# Fitting a nanobody to a DUF86 protein

The starting design is a nanobody (VHH) modelled against a mostly helical patch on a DUF86 domain-containing protein from Betaproteobacteria. It meets the target with all three CDR loops and part of its framework.

Target sequence: MSNAKRCMHERPPILYLQDILEAGEAIQCYVADIDFDTFRSERLRQSAVIREFEIIGEAAGKLPQSLTSQFPDIAWREIKDFRNLLIHAYFGVDLLIVWNTIHDELPALLNAVRALLGKNDSREGSQN

Starting nanobody: EVQLVESGGGLVQAGGSLRLSCVASGITIKDDTMAWYRQPPGNERDWVATINDGGTRYADSVKGRFTVSRDNAKNTLYLQMNSLEPEDTATYYCWDLYEDIWGQGTLVTVSS

Predicted structure:
């Protein structure tokens, strides 16, 4: 088993954390300073956001329990399941669900990832 | 070769203290995310504490009793365990995120 694991070019967990952070921050950038009506009207922006969530879901599904157990309040399985929903939507995804996920769920995920990477308040300036 | 070696475990009475060490070789632990886990007999491995440049974090069950720290000059991670209870009995493991490696563990037994 251990030899087969090495032959399969397994990615280190830190790379999946970096993928989540980069994709999540990109989403926040893509929707900065716009409202839902604007997001709803721009197919290119919608497609970019959805692709980033696919990256997030795939990477989150690859994280070992040593990482996810540190943040049990994060719904790691549901993040992976959201990716599957986005990939298989025949009539398009419900854009309001995507929009709400960006604003209601994504920040907590990124804070957990930043904490795991050591990129929290002490790196970004003063804290109390 | 990259290795993490835990030490400092042993038998201790409830209410007592122990300090665990995790000496790293083949890597420099400065700026890494490192953590302590524990595996109680017959149970899964549970997260205990994490340290990195952003600070320290602890499982609720050990907050106020355990302190994680590191000495970069000695390339060593520590876990100070105070006010030990029998429920703290476990094999304690250190872990490094960047290399995704574990030590072999050190046994802590807390008797009532």
């Amino acid at each position: 088993m251990s030899n087969a694991k090495r032959c399969m070019h397994e990615r280190p967990p830190i790379l999946y954390l970096q993928d989540i952070l980069e994709a999540g921050e990109a989403i926040q950038c893509y929707v900065a300073d716009i409202d839902f009506d604007t997001f709803r009207s721009e197919r290119l922006r919608q497609s970019a956001v959805i692709r980033e969530f696919e990256i997030i879901g795939e990477a989150a599904g690859k994280l070992p329990q040593s990482l996810t157990s540190q943040f049990p309040d994060i719904a790691w399985r549901e993040i992976k399941d959201f990716r599957n929903l986005l990939i298989h939507a025949y009539f398009g995804v419900d854009l309001l669900i995507v929009w709400n996920t960006i604003h209601d769920e994504l920040p907590a995920l990124l804070n957990a990832v930043r904490a795991l990477l050591g990129k929290n308040d002490s790196r970004e300036g003063s804290q109390n | 070769e990259v290795q993490l070696v835990e030490s400092g475990g042993g038998l201790v009475q409830a209410g007592g203290s122990l300090r665990l060490s995790c000496v790293a070789s083949g890597i420099t632990i400065k700026d890494d995310t490192m953590a302590w886990y524990r595996q109680p007999p017959g149970n899964e491995r549970d997260w205990v504490a994490t340290i990195n440049d952003g600070g320290t974090r602890y499982a609720d069950s050990v907050k106020g009793r355990f302190t994680v720290s590191r000495d970069n000059a000695k390339n060593t991670l520590y876990l100070q365990m105070n006010s030990l209870e029998p429920e703290d009995t476990a094999t304690y493991y250190c872990w490094d995120l960047y290399e995704d490696i574990w030590g072999q563990g050190t046994l802590v037994t807390v008797s009532s």

Numbering is sequential along each chain and follows no antibody scheme. Every structure here is computed, and every verdict on binding is a prediction rather than a measurement.

The binder's T33 and N52 hydrogen-bond to the target's backbone at L116 and A115, near the end of a helix. On another helix, the target's Q70 forms hydrogen bonds with the binder's Y37, T50 and R57, while W47 rests against it. CDR3 covers a nonpolar patch made of the target's P13, I14, L17 and L67. Each round changes the running best, which at first is this design.

## CDR1, CDR2 and the helix end

What happens with T33I, which puts isoleucine in place of the CDR1 threonine bonded to the backbone of the target's L116? Predicted affinity is lower. I33 leans on the target's L117 instead and the pose shifts, bringing the binder's W95 against S66 but pulling its L97 off I14 and L17. The added nonpolar contact apparently cannot repay the lost hydrogen bond and the disturbed fit.

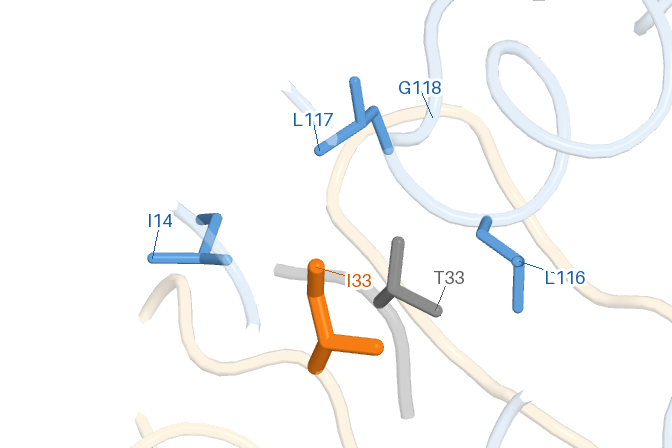
T33I near the target's I14, L116, L117 and G118, with the old side chain gray, the new one orange and target residues blue. Here and below, any dashes link polar atoms that lie close in one sampled model; a bond that most other predictions lack is treated as absent in the text.

In CDR2, N52 bonds to the backbone of the target's A115 and lies against G118. Can aspartate do the same job in N52D? The change brings a large predicted loss, and the model finds no reliable pose. Aspartate keeps the shape but cannot donate a hydrogen bond, and its negative charge probably sits badly among the carbonyl oxygens at a helix end.

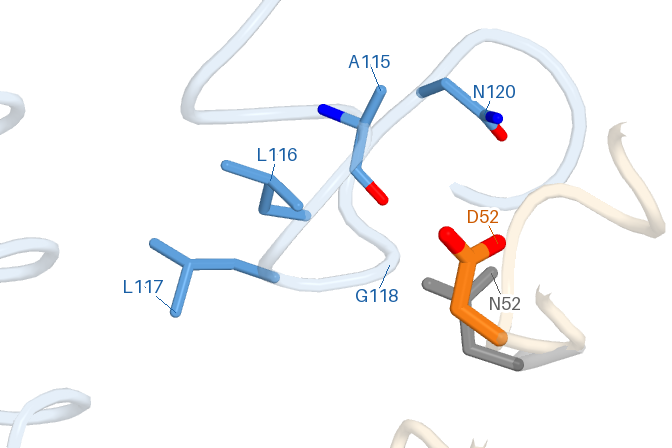
N52D laid onto the earlier design's pose, beside the target's A115, L116 and G118.

How does the binder fare with N52T and R57L together, given that R57 bonds to the target's Q70 and touches F71? Predicted affinity is far lower, with no dependable placement on the target. Threonine may be too short to reach A115, and leucine has no polar group for Q70, but the blame cannot be divided.

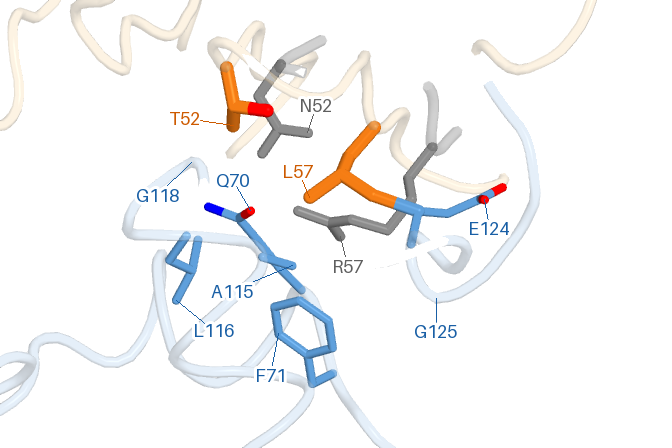
N52T and R57L with the target's Q70, F71, A115 and G118.

Glutamine can donate a hydrogen bond, as T33 can to the target's L116, so what does T33Q do? It causes a large predicted loss and leaves the pose uncertain. Polarity alone seems insufficient, perhaps because the longer side chain overshoots a backbone that threonine just reaches.

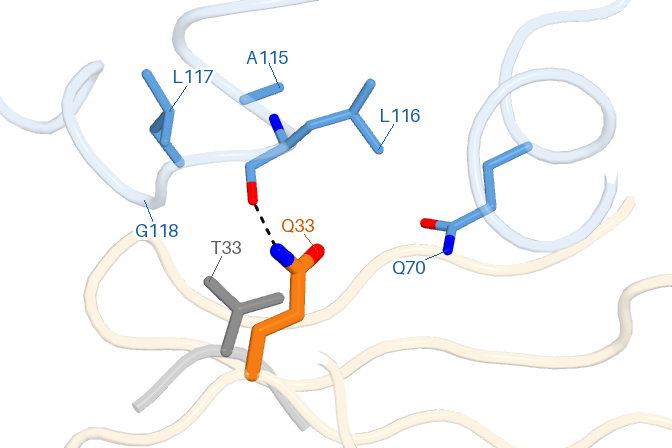
T33Q near the target's A115, L116 and L117.

The binder's D32 has no lasting target contact, and its D53 only grazes G118. What comes of neutralizing both with D32N and D53N? The result is a predicted loss. Both asparagines stay as detached as the aspartates were, although the binder's L97 loses touch with I14. The local contacts offer no clear explanation.

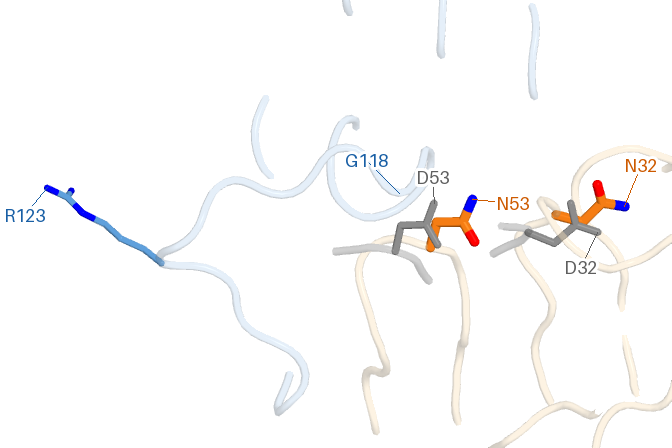
D32N and D53N with the target's G118 and R123.

Could aromatic rings, through T33H and R57Y, take over the bond to the target's L116 and the contacts with Q70 and F71? Predicted affinity falls steeply, and no convincing pose emerges. Histidine may crowd the helix end, and tyrosine lacks arginine's flexible reach, though either change could be responsible.

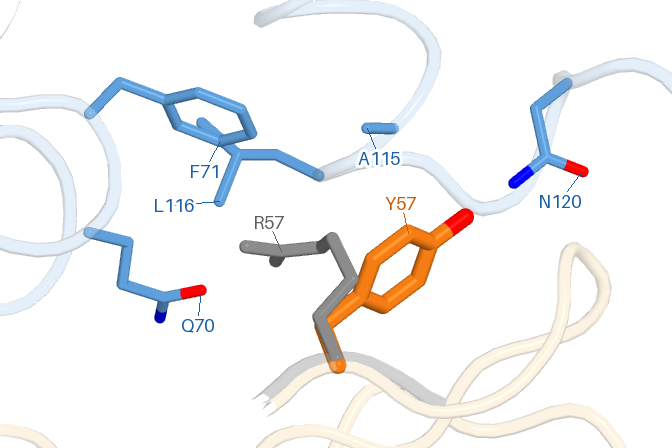
R57Y laid onto the earlier design's pose, near the target's Q70 and F71.

## CDR3 and the rim of the site

The CDR3 residue E99 makes no regular contact with the target. Does E99Y matter? It gives a predicted gain and joins the running best. Y99 also stays clear of the target, so contacts do not explain the result. An effect on loop shape or charge is possible.

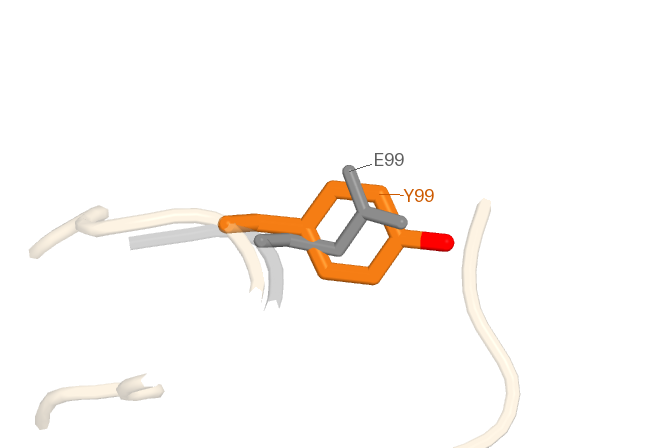
E99Y, with no target residue close enough to be drawn.

What if N52Q keeps the amide that bonds to the target's A115, beside G118, but extends it by one carbon? The predicted loss is large, and the binder can no longer be placed with confidence. Together with the aspartate result, this suggests that the position needs both asparagine's chemistry and its length.

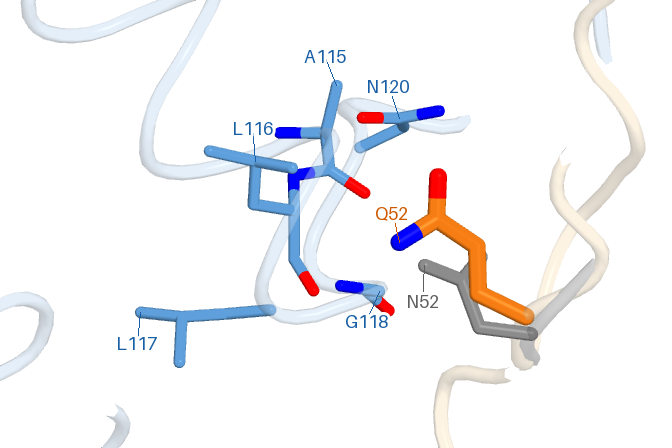
N52Q laid onto the earlier design's pose, beside the target's A115, L116 and G118.

In the running best, L97 nestles against the target's P13, L17 and L67. How does its isomer do in L97I? Predicted affinity is much lower. Of those partners, I97 keeps only L67. Isoleucine branches closer to the backbone, which probably stops it from spanning the patch as leucine does.

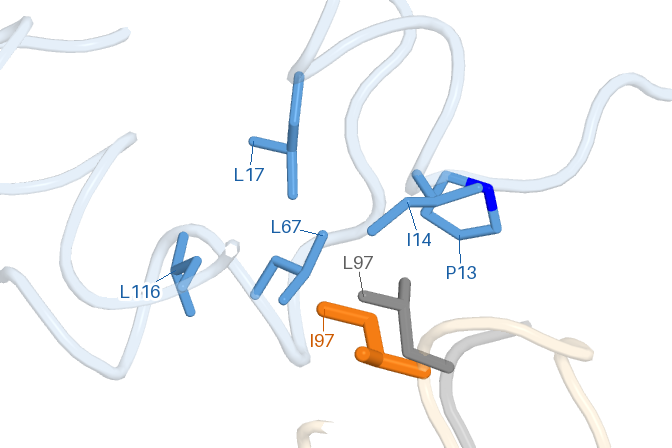
L97I among the target's P13, I14, L17 and L67.

Where do T33F and D53S lead, replacing the threonine bonded to the target's L116 and the aspartate that brushes G118? They lead to a large predicted loss. F33 presses on L67 and L116, and S53 bonds to the backbone of G118. However, the pose moves, and the binder's N52, L97 and D100 part from G118, L17 and P13 respectively. The bulky ring is a plausible cause, though this round does not isolate it.

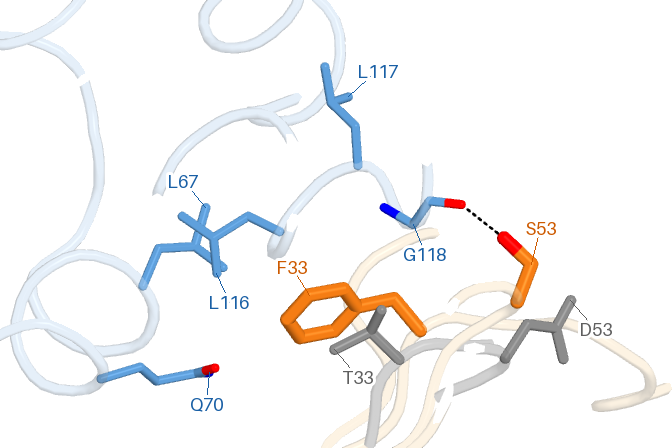
T33F and D53S with the target's L67, L116 and G118.

D31, in CDR1, has no stable partner on the target. What follows from removing its charge with D31N? Predicted affinity is higher, and the change is carried forward alongside E99Y. N31 finds no partner either, leaving the gain unexplained by contacts.

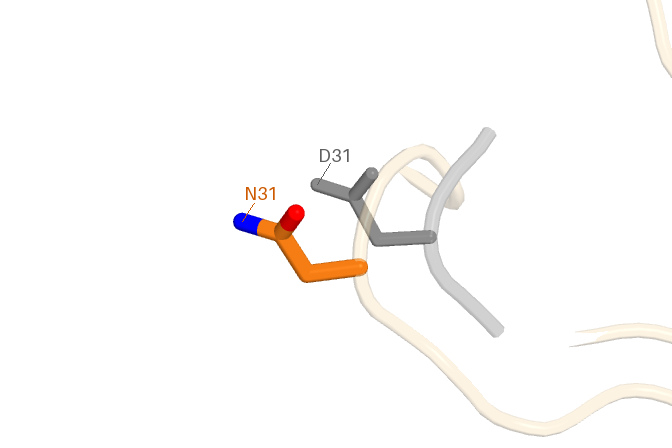
D31N, with no target residue near enough to be shown.

The binder's G54 skims the target's G118 and N120, while its Y98 rests on I14. What do G54K and Y98H do together? A large predicted loss follows. K54 only brushes R114, G118 and K119, and H98 keeps I14 while bonding to D121. The pose shifts, and the binder's D53 meets K119. Lysine may be unwelcome near the target's positive R114 and K119, but histidine could also contribute.

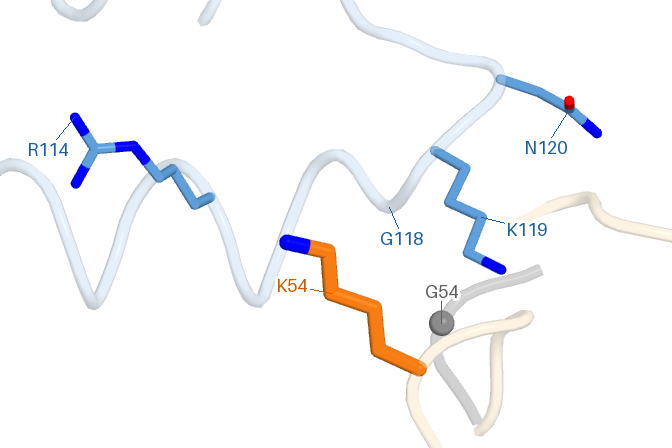
G54K near the target's R114, G118, K119 and N120.

How do L97A and Y98T fare, shrinking the leucine that now covers the target's P13, I14, L17 and L67 and the tyrosine on I14? Predicted affinity drops sharply, and no trustworthy pose is found. The smaller pair probably leaves the nonpolar patch underfilled.

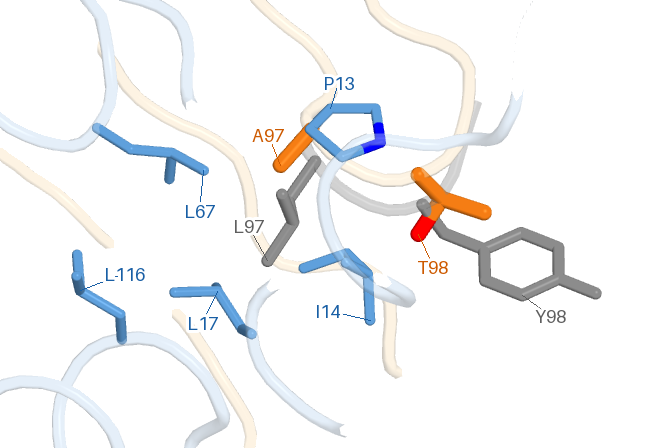
L97A and Y98T facing the target's P13, I14, L17 and L67.

And what about G54A with Y98L, again replacing the glycine near the target's G118 and N120 and the tyrosine on I14? This pair yields a predicted gain, and both changes enter the running best. A54 settles against G118, while L98 maintains the I14 contact. A methyl group may fill a small gap, and leucine may suit the nonpolar I14, but neither can be credited alone.

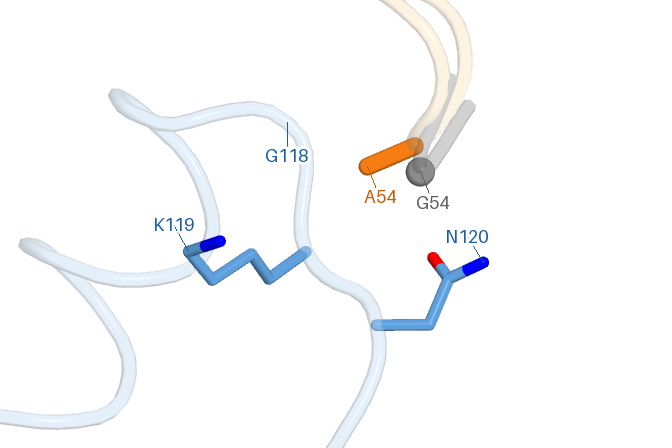
G54A beside the target's G118, K119 and N120.

## Around the target's Q70

The CDR2 residue T50 hydrogen-bonds to the target's Q70. What is the effect of removing its side chain with T50G? Predicted affinity is lower. G50 has no persistent contact and the pose shifts, suggesting that the threonine helps hold the binder in position.

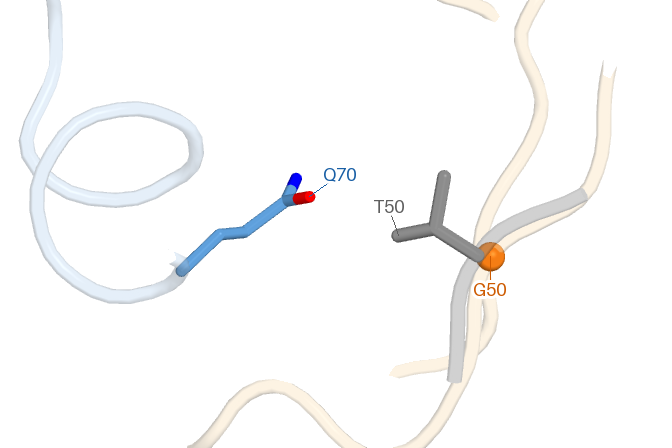
T50G next to the target's Q70.

Valine has nearly the shape of threonine, so how does T50V do in place of the residue bonded to the target's Q70? It produces a large predicted loss, even though V50 still touches Q70. Both glycine and valine give up the hydrogen bond. Valine may cost more because it also puts a methyl group against a polar amide.

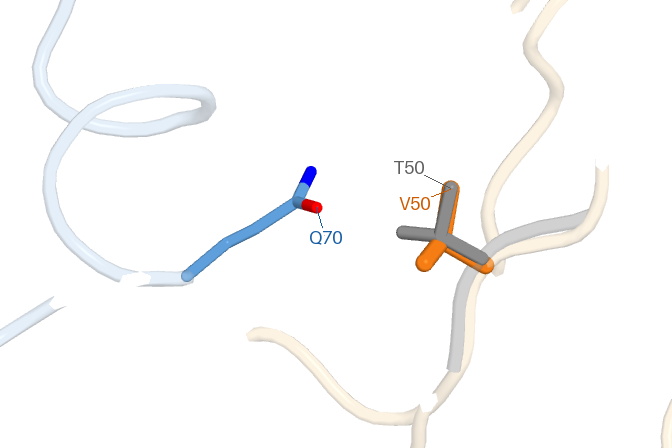
T50V next to the target's Q70.

## What the target wants

The overall best carries D31N, G54A, Y98L and E99Y. Its predicted affinity is far higher than that of the starting design, and its interface is modelled with confidence.

Final nanobody: EVQLVESGGGLVQAGGSLRLSCVASGITIKNDTMAWYRQPPGNERDWVATINDAGTRYADSVKGRFTVSRDNAKNTLYLQMNSLEPEDTATYYCWDLLYDIWGQGTLVTVSS

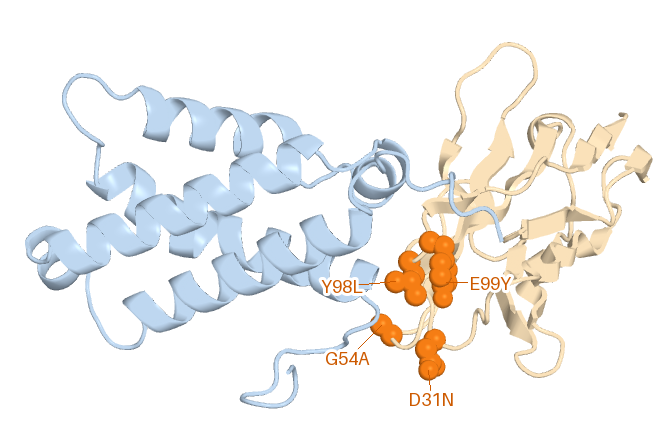
The whole final complex, with the target pale blue, the binder pale orange and the side chains that differ from the start as orange spheres.

At the target's helix end, the predictions favor compact hydrogen-bond donors: the binder's T33 for L116 and N52 for A115. Around the target's Q70 they favor a hydroxyl at binder position 50. R57 is worth keeping there too, though it is only changed in pairs. The binder's Y37, W47, W95, D100 and W102 keep their contacts but remain untested.

On the target's P13, I14, L17 and L67, the predictions favor leucine at binder position 97. They also favor alanine at 54 and leucine at 98 as a pair, facing G118 and I14. Away from direct contact, N31 and Y99 bring predicted gains, but the loss with D32N and D53N warns against removing acidic residues indiscriminately.

The changes to avoid are larger side chains at 33, a negative charge or extra length at 52, loss of the hydroxyl at 50, and a different branching pattern at 97. Here the predictions favor preserving the closely matched hydrogen bonds and nonpolar fit over adding contacts that move the binder.